Q: The target is a bacterial cyclic nucleotide-binding domain-containing protein: MNNEQLKNYKIFEDLTNENIDLFRDVLEQVEVKKKEYFITEGVEGDSIYLLLKGNVEVNQVLTLAVNKGEIDKREKALIKLSSDDYPQFGEMSMFSEGDRRTANVQAKSNCTLAKMHKEDLFKICDNNPDVGYKIMRNLGRIISGNLVKANQNVLKLTTAFSLILER

The starting design is an 80-residue minibinder: NNGGDDGSDAENRKLTLRILRELLADLDEVRRSDLSAEEKYSVIAEALRMVSNFMADYMTIDELVEFFRAALALADAANQ

Backbone model:
Amino acid sequence: MNNEQLKNYKIFEDLTNENIDLFRDVLEQVEVKKKEYFITEGVEGDSIYLLLKGNVEVNQVLTLAVNKGEIDKREKALIKLSSDDYPQFGEMSMFSEGDRRTANVQAKSNCTLAKMHKEDLFKICDNNPDVGYKIMRNLGRIISGNLVKANQNVLKLTTAFSLILER
Amino acid sequence: NNGGDDGSDAENRKLTLRILRELLADLDEVRRSDLSAEEKYSVIAEALRMVSNFMADYMTIDELVEFFRAALALADAANQ
């Protein structure tokens, strides 16, 4: 991974090459084979991931108990993402103790990720306050945007439910 | 790559409609099953979580109403 690639990720918005260099030793390159998972629903998260190469799918499982002692699990492919869009995952883990993943992320091709632990991120930010401000502003924008979407979805759901009640 | 173009949203909408059809079929299968009330309510909760967390962005109000009607039919079956 190089600085020109890393500059495209929202977490690194407005960072200089010198700023990004601070993170290179804590951005672990991880290879994930097609069909493998790197984020699993219900598992506690402690890291952020950047998709450097490949395609992934965000999915969740619908669990049916169809026979005594047997479980039918049906994966639902909810979102498809490509490294061409510079996606990142796991930002909530930076600010929440015990944050549990709400979906699975599965490689749909061979993928290359950059992984960073929250403790490494905060140590760098604490030691470099001007860079730390930029990183925190970027994360704040990402999380705020996700919250706005979640609130819009809650409104949609309550509107649909209200229409049923008016029957 | 222009990122976030209408093509990406169109693909996600198409995917969402496919998954909605699958969910409606799954809810109907569970409604007709001999699963316990608790098991039937668990399926409703899981399906509702999928819709609220991921699919609602790409669903119309009428599609959400269709989903809720299926969930309520399953809840009615669970109370029998």

Where do they meet?

A: The binder's first two helices cover target strands around Leu62, Arg74, Lys76 and Leu78. Its third lies against a target helix bearing Leu157, Ala160 and Ile164. Every structure and outcome here is computed rather than measured.

Q: What do V43K and F54R do in helix 2?

A: This candidate is a far poorer predicted binder, and no reliable pose emerges. Val43 only grazes the target, whereas Phe54 nestles among target Val58, Leu78 and Ile79. A charge probably suits that greasy patch badly, though either replacement could be responsible. The start remains the working design.

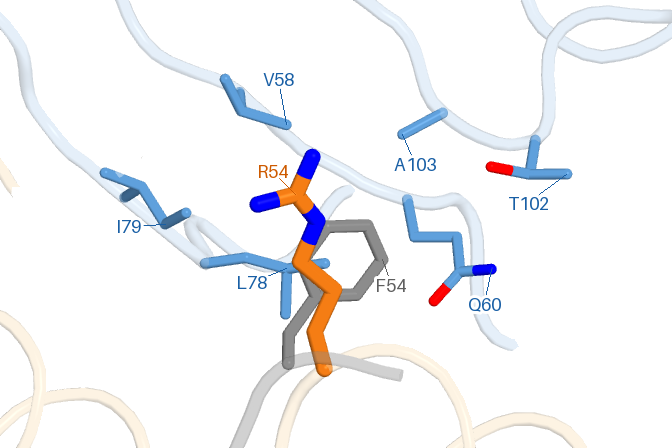
F54R, with the old side chain gray, the new one orange, and target residues including Val58, Leu78 and Ile79 blue. Each close-up shows one of several predicted models, with close polar atoms joined by dashes; a bond that most other predictions lack is treated as absent in the text.

Q: And E46Q with S52Y, in the same helix?

A: The pair is superior by the score, and both enter the working design. Gln46 keeps glutamate's hydrogen bond to the backbone of target Thr63 and adds contact with Leu62. Tyr52 rests on target Val154 and Leu157, where serine hardly reaches. Either shedding a charge or covering more nonpolar surface may help.

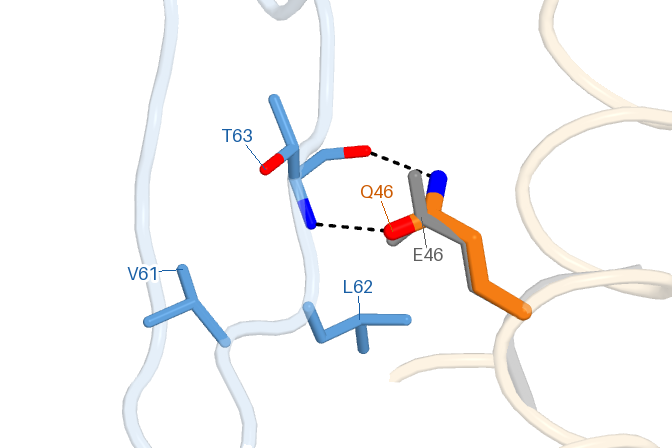
E46Q beside target Val61, Leu62 and Thr63.

Q: What about A56E and D57N, in the loop after helix 2?

A: They are inferior by the score and are dropped. Both positions keep their hydrogen bonds, and Glu56 adds contact with target Leu157, but Asn57 loses aspartate's contact with target Lys149. An acid beside leucine may be unfavorable.

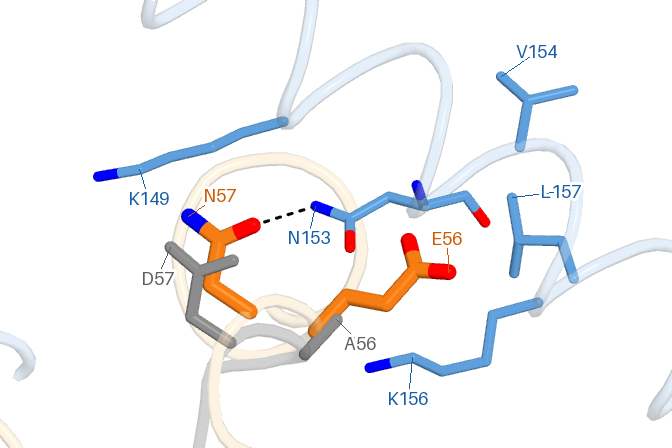
A56E and D57N near target Lys149, Asn153, Lys156 and Leu157.

Q: How does E11D fare in helix 1?

A: It scores about level with the working design, which keeps Glu11. The shorter aspartate loses contact with target Lys80, while binder Leu15 picks one up. Glutamate's reach appears dispensable here.

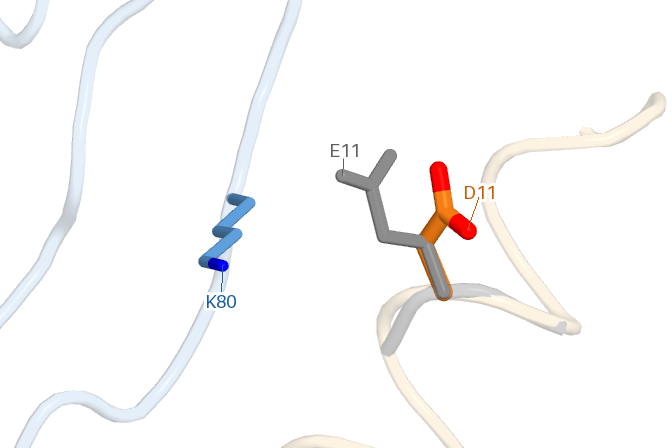
E11D beside target Lys80.

Q: And E39Y, in helix 2?

A: Predicted binding is essentially unchanged, so Glu39 stays. Either side chain touches target Ala65, and the ring finds no additional partner.

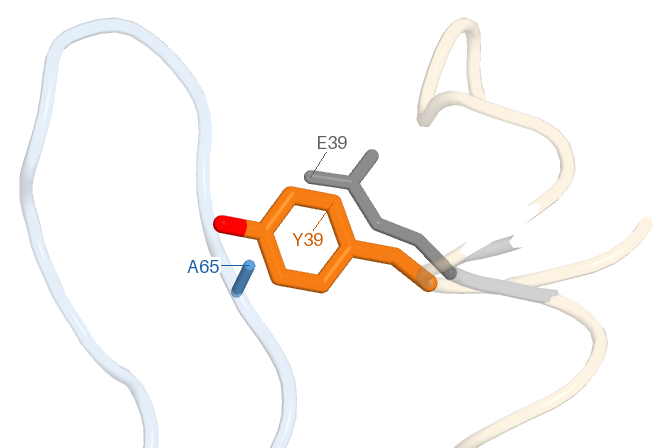
E39Y beside target Ala65.

Q: What happens with I19W and Y52H?

A: The candidate is far inferior by the score and is set aside. In helix 1, Ile19 touches target Lys76 and Ala77, but Trp19 keeps only Lys76. His52 retains tyrosine's partners and adds target Asn153. Binder Phe54 also loses target Ile79, so the bulky tryptophan may disturb the fit along the strands, although its effect is not isolated.

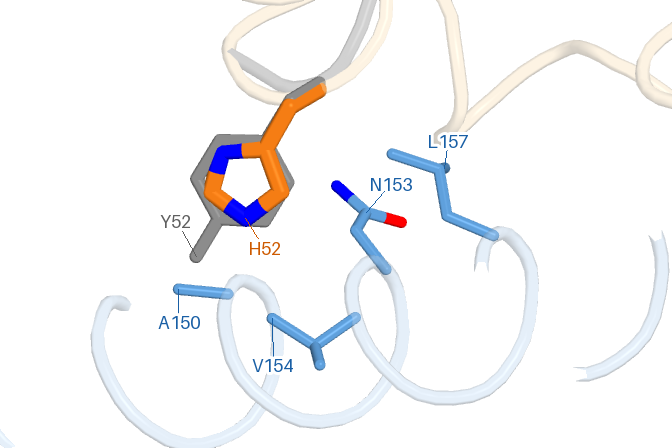
Y52H near target Asn153, Val154 and Leu157.

Q: Suppose E11D is paired with Y52A?

A: The score is about the same, and neither is adopted. Asp11 again lets go of target Lys80, and Ala52 only brushes the target helix. Since E11D alone is neutral, tyrosine's contacts with target Val154 and Leu157 seem unnecessary. That hints that E46Q matters more in the earlier gain.

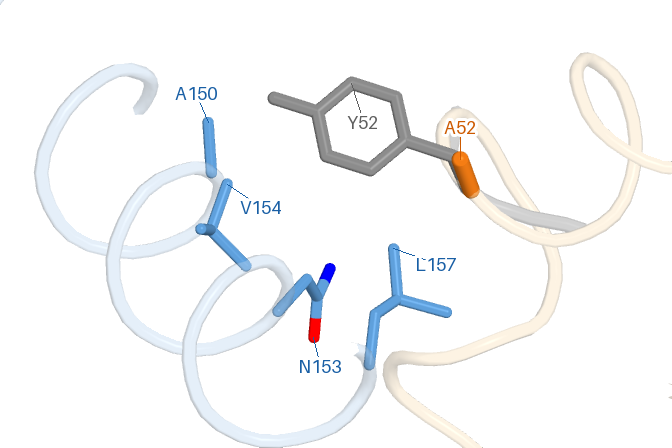
Y52A near target Asn153, Val154 and Leu157.

Q: What of D57A with L64Y?

A: They make a poorer predicted binder and are left out. Ala57 gives up contact with target Lys149 and the hydrogen bond to Asn153, though its backbone bonds to target Lys156. In helix 3, Tyr64 meets target Lys156, Leu157 and Ala160 just as leucine does. Lost polar contacts or crowding by the ring could explain the decline.

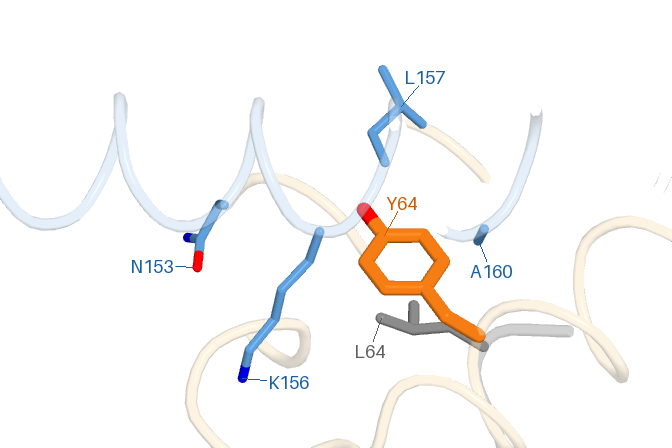
L64Y among target Lys156, Leu157 and Ala160.

Q: How about L35A and L72R?

A: This is a better predicted binder and becomes the working design. In the loop after helix 1, Ala35 retains little of leucine's contact with target Ala65. In helix 3, Arg72 keeps target Ile164 but loses Phe161. Elsewhere, binder Glu29 gains target Val66, and binder Tyr52 gains target Asn153. The binder may settle differently, but the local contacts do not explain the gain.

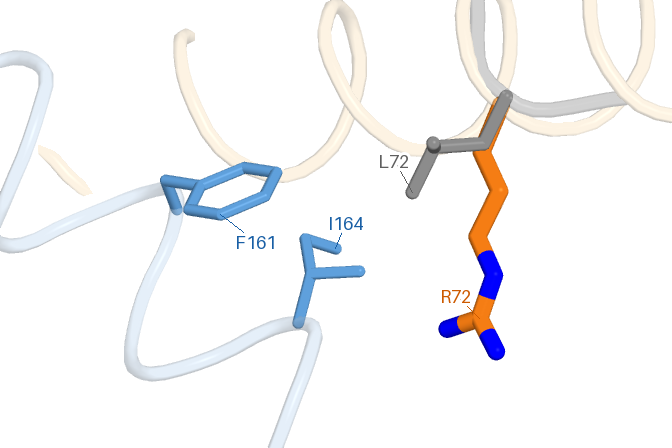
L72R beside target Phe161 and Ile164.

Q: What follows from N1E and L15E?

A: By the score, the pair is far inferior, so neither is kept. Position 1 has no lasting target contact either way. Leu15, in helix 1, lies along the target strand from Ala77 to Lys80, and glutamate abandons all of it. Binder Asn12 also loses its hold there. Replacing this hydrophobic anchor with a charge is the likelier cause.

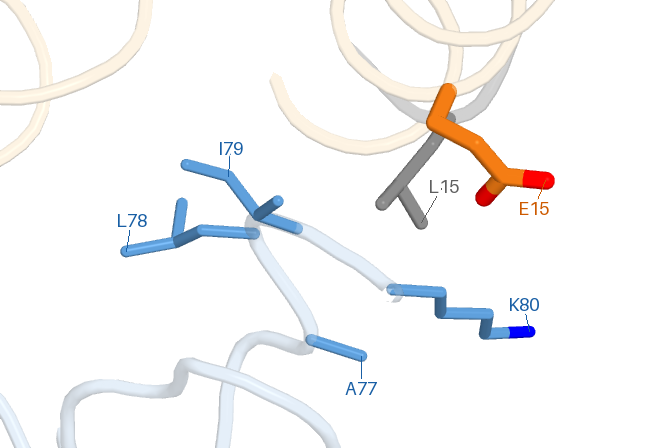
L15E beside target Ala77, Leu78, Ile79 and Lys80.

Q: And N1H alone?

A: It makes no real difference to the score, and Asn1 stays. Neither residue engages the target steadily. A tolerant chain end fits the idea that L15E causes the preceding drop.

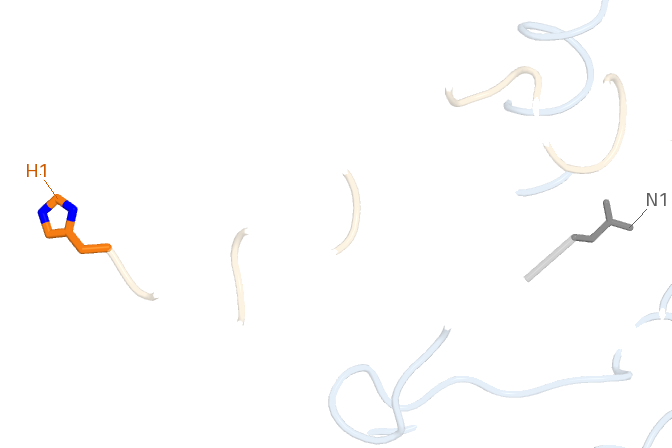
N1H, with the old binder laid onto the new pose and no target residue close enough to draw.

Q: What does I19T do?

A: It is superior by the score and joins the working design. Isoleucine's contacts with target Lys76 and Ala77 give way to a hydrogen bond with the Ala77 backbone. Threonine is branched like isoleucine but smaller, and its hydroxyl plausibly suits an exposed strand backbone. Binder Arg69 also no longer sits near the like charge of target Arg167.

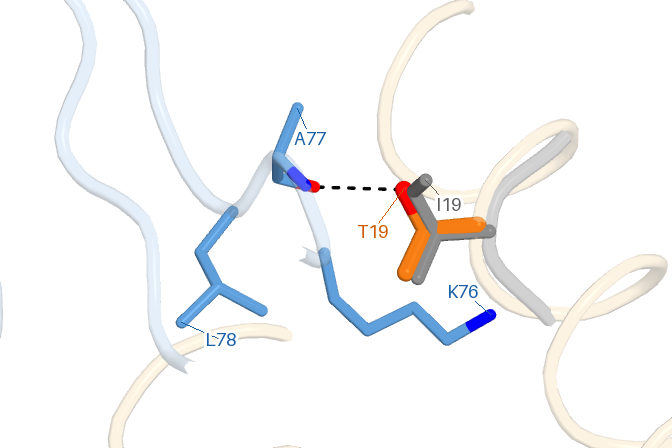
I19T beside target Lys76, Ala77 and Leu78.

Q: How do Q46F and F68M compare?

A: The result is a poorer predicted binder, and the working design stands. Phe46 touches target Gln60, Val61 and Leu62 but cannot make glutamine's hydrogen bond to Thr63. In helix 3, Met68 keeps target Phe161 and Ile164 while losing Leu157 and Ala160. Either the missing bond or the reduced hydrophobic coverage could be costly.

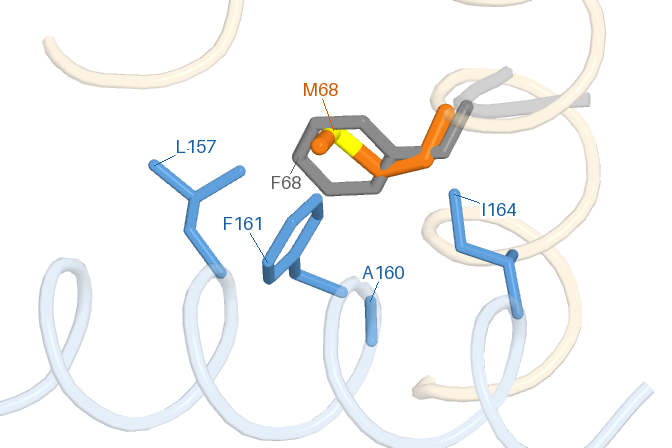
F68M among target Leu157, Ala160, Phe161 and Ile164.

Q: And L23E with E29D, both in helix 1?

A: This candidate is a much poorer predicted binder and is not retained. Glu23 trades leucine's packing against target Lys76 for a salt bridge, but binder Glu22 loses its own bridge to that lysine. Asp29 scarcely reaches target Val66 and Arg74, forfeiting glutamate's bridge to the arginine. Together they seem to disrupt a charge network that depends on placement and length.

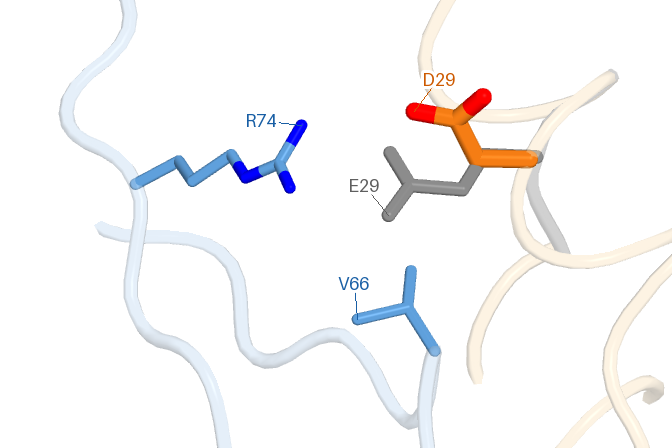
E29D near target Val66 and Arg74.

Q: What about D57S and R72M?

A: They roughly tie with the working design and are not taken up. Ser57 keeps the hydrogen bond to target Asn153 but loses a salt bridge to Lys149. Met72 still touches target Ile164, shedding both a hydrogen bond to its backbone and a possible repulsion from target Arg167. These effects may be small or may cancel.

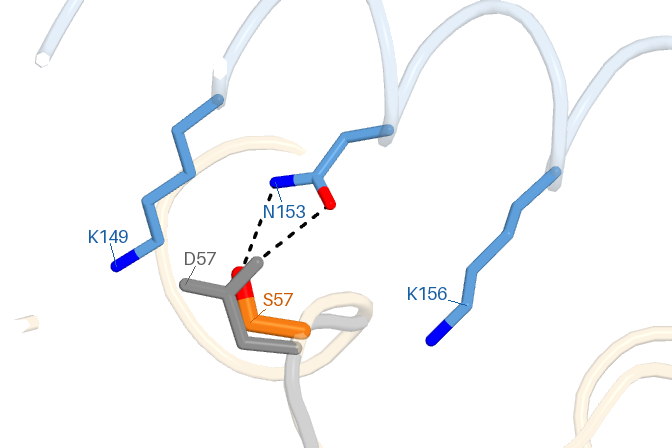
D57S near target Lys149, Asn153 and Lys156.

Q: Which design ranks highest overall?

A: The one carrying I19T, L35A, E46Q, S52Y and L72R. It is far superior to the start by the score, with a confidently predicted interface. Its sequence is: NNGGDDGSDAENRKLTLRTLRELLADLDEVRRSDASAEEKYSVIAQALRMVYNFMADYMTIDELVEFFRAARALADAANQ

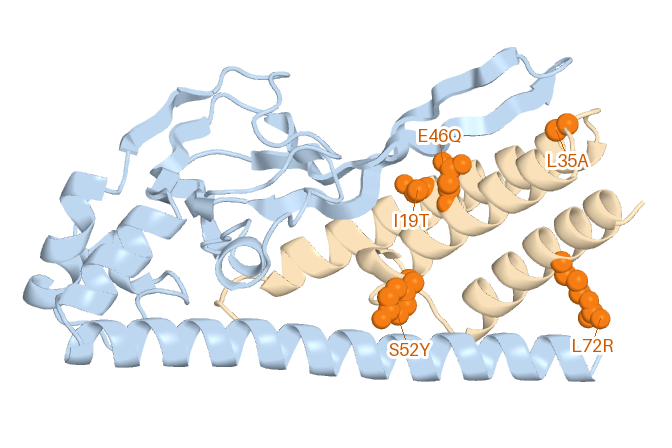
The whole final complex, with the target pale blue, the binder pale orange, and side chains that differ from the start as orange spheres.

Q: So what does this target want from a binder?

A: The predictions favor hydrophobic side chains on two surfaces: binder Leu15, Met50 and Phe54 against the strands around target Leu78, and binder Leu64, Val65 and Phe68 against the target helix. They also favor neutral polar residues that bond to the strand backbone, namely binder Thr19 and Gln46. Binder acids Glu22, Asp26 and Glu29 pair with target Arg74 and Lys76, with binder Leu23 alongside, and position 57 seems to suit a small hydrogen-bonding partner for target Asn153. Binder positions 1, 11 and 39 look tolerant, and 52 accepts alanine.

The predictions argue against charges at binder positions 15, 23 and 54, large rings at 19, 46 and 64, a shorter acid at 29, and losing the ring at 68. Each of those warnings comes from paired replacements, so the individual blame remains an inference.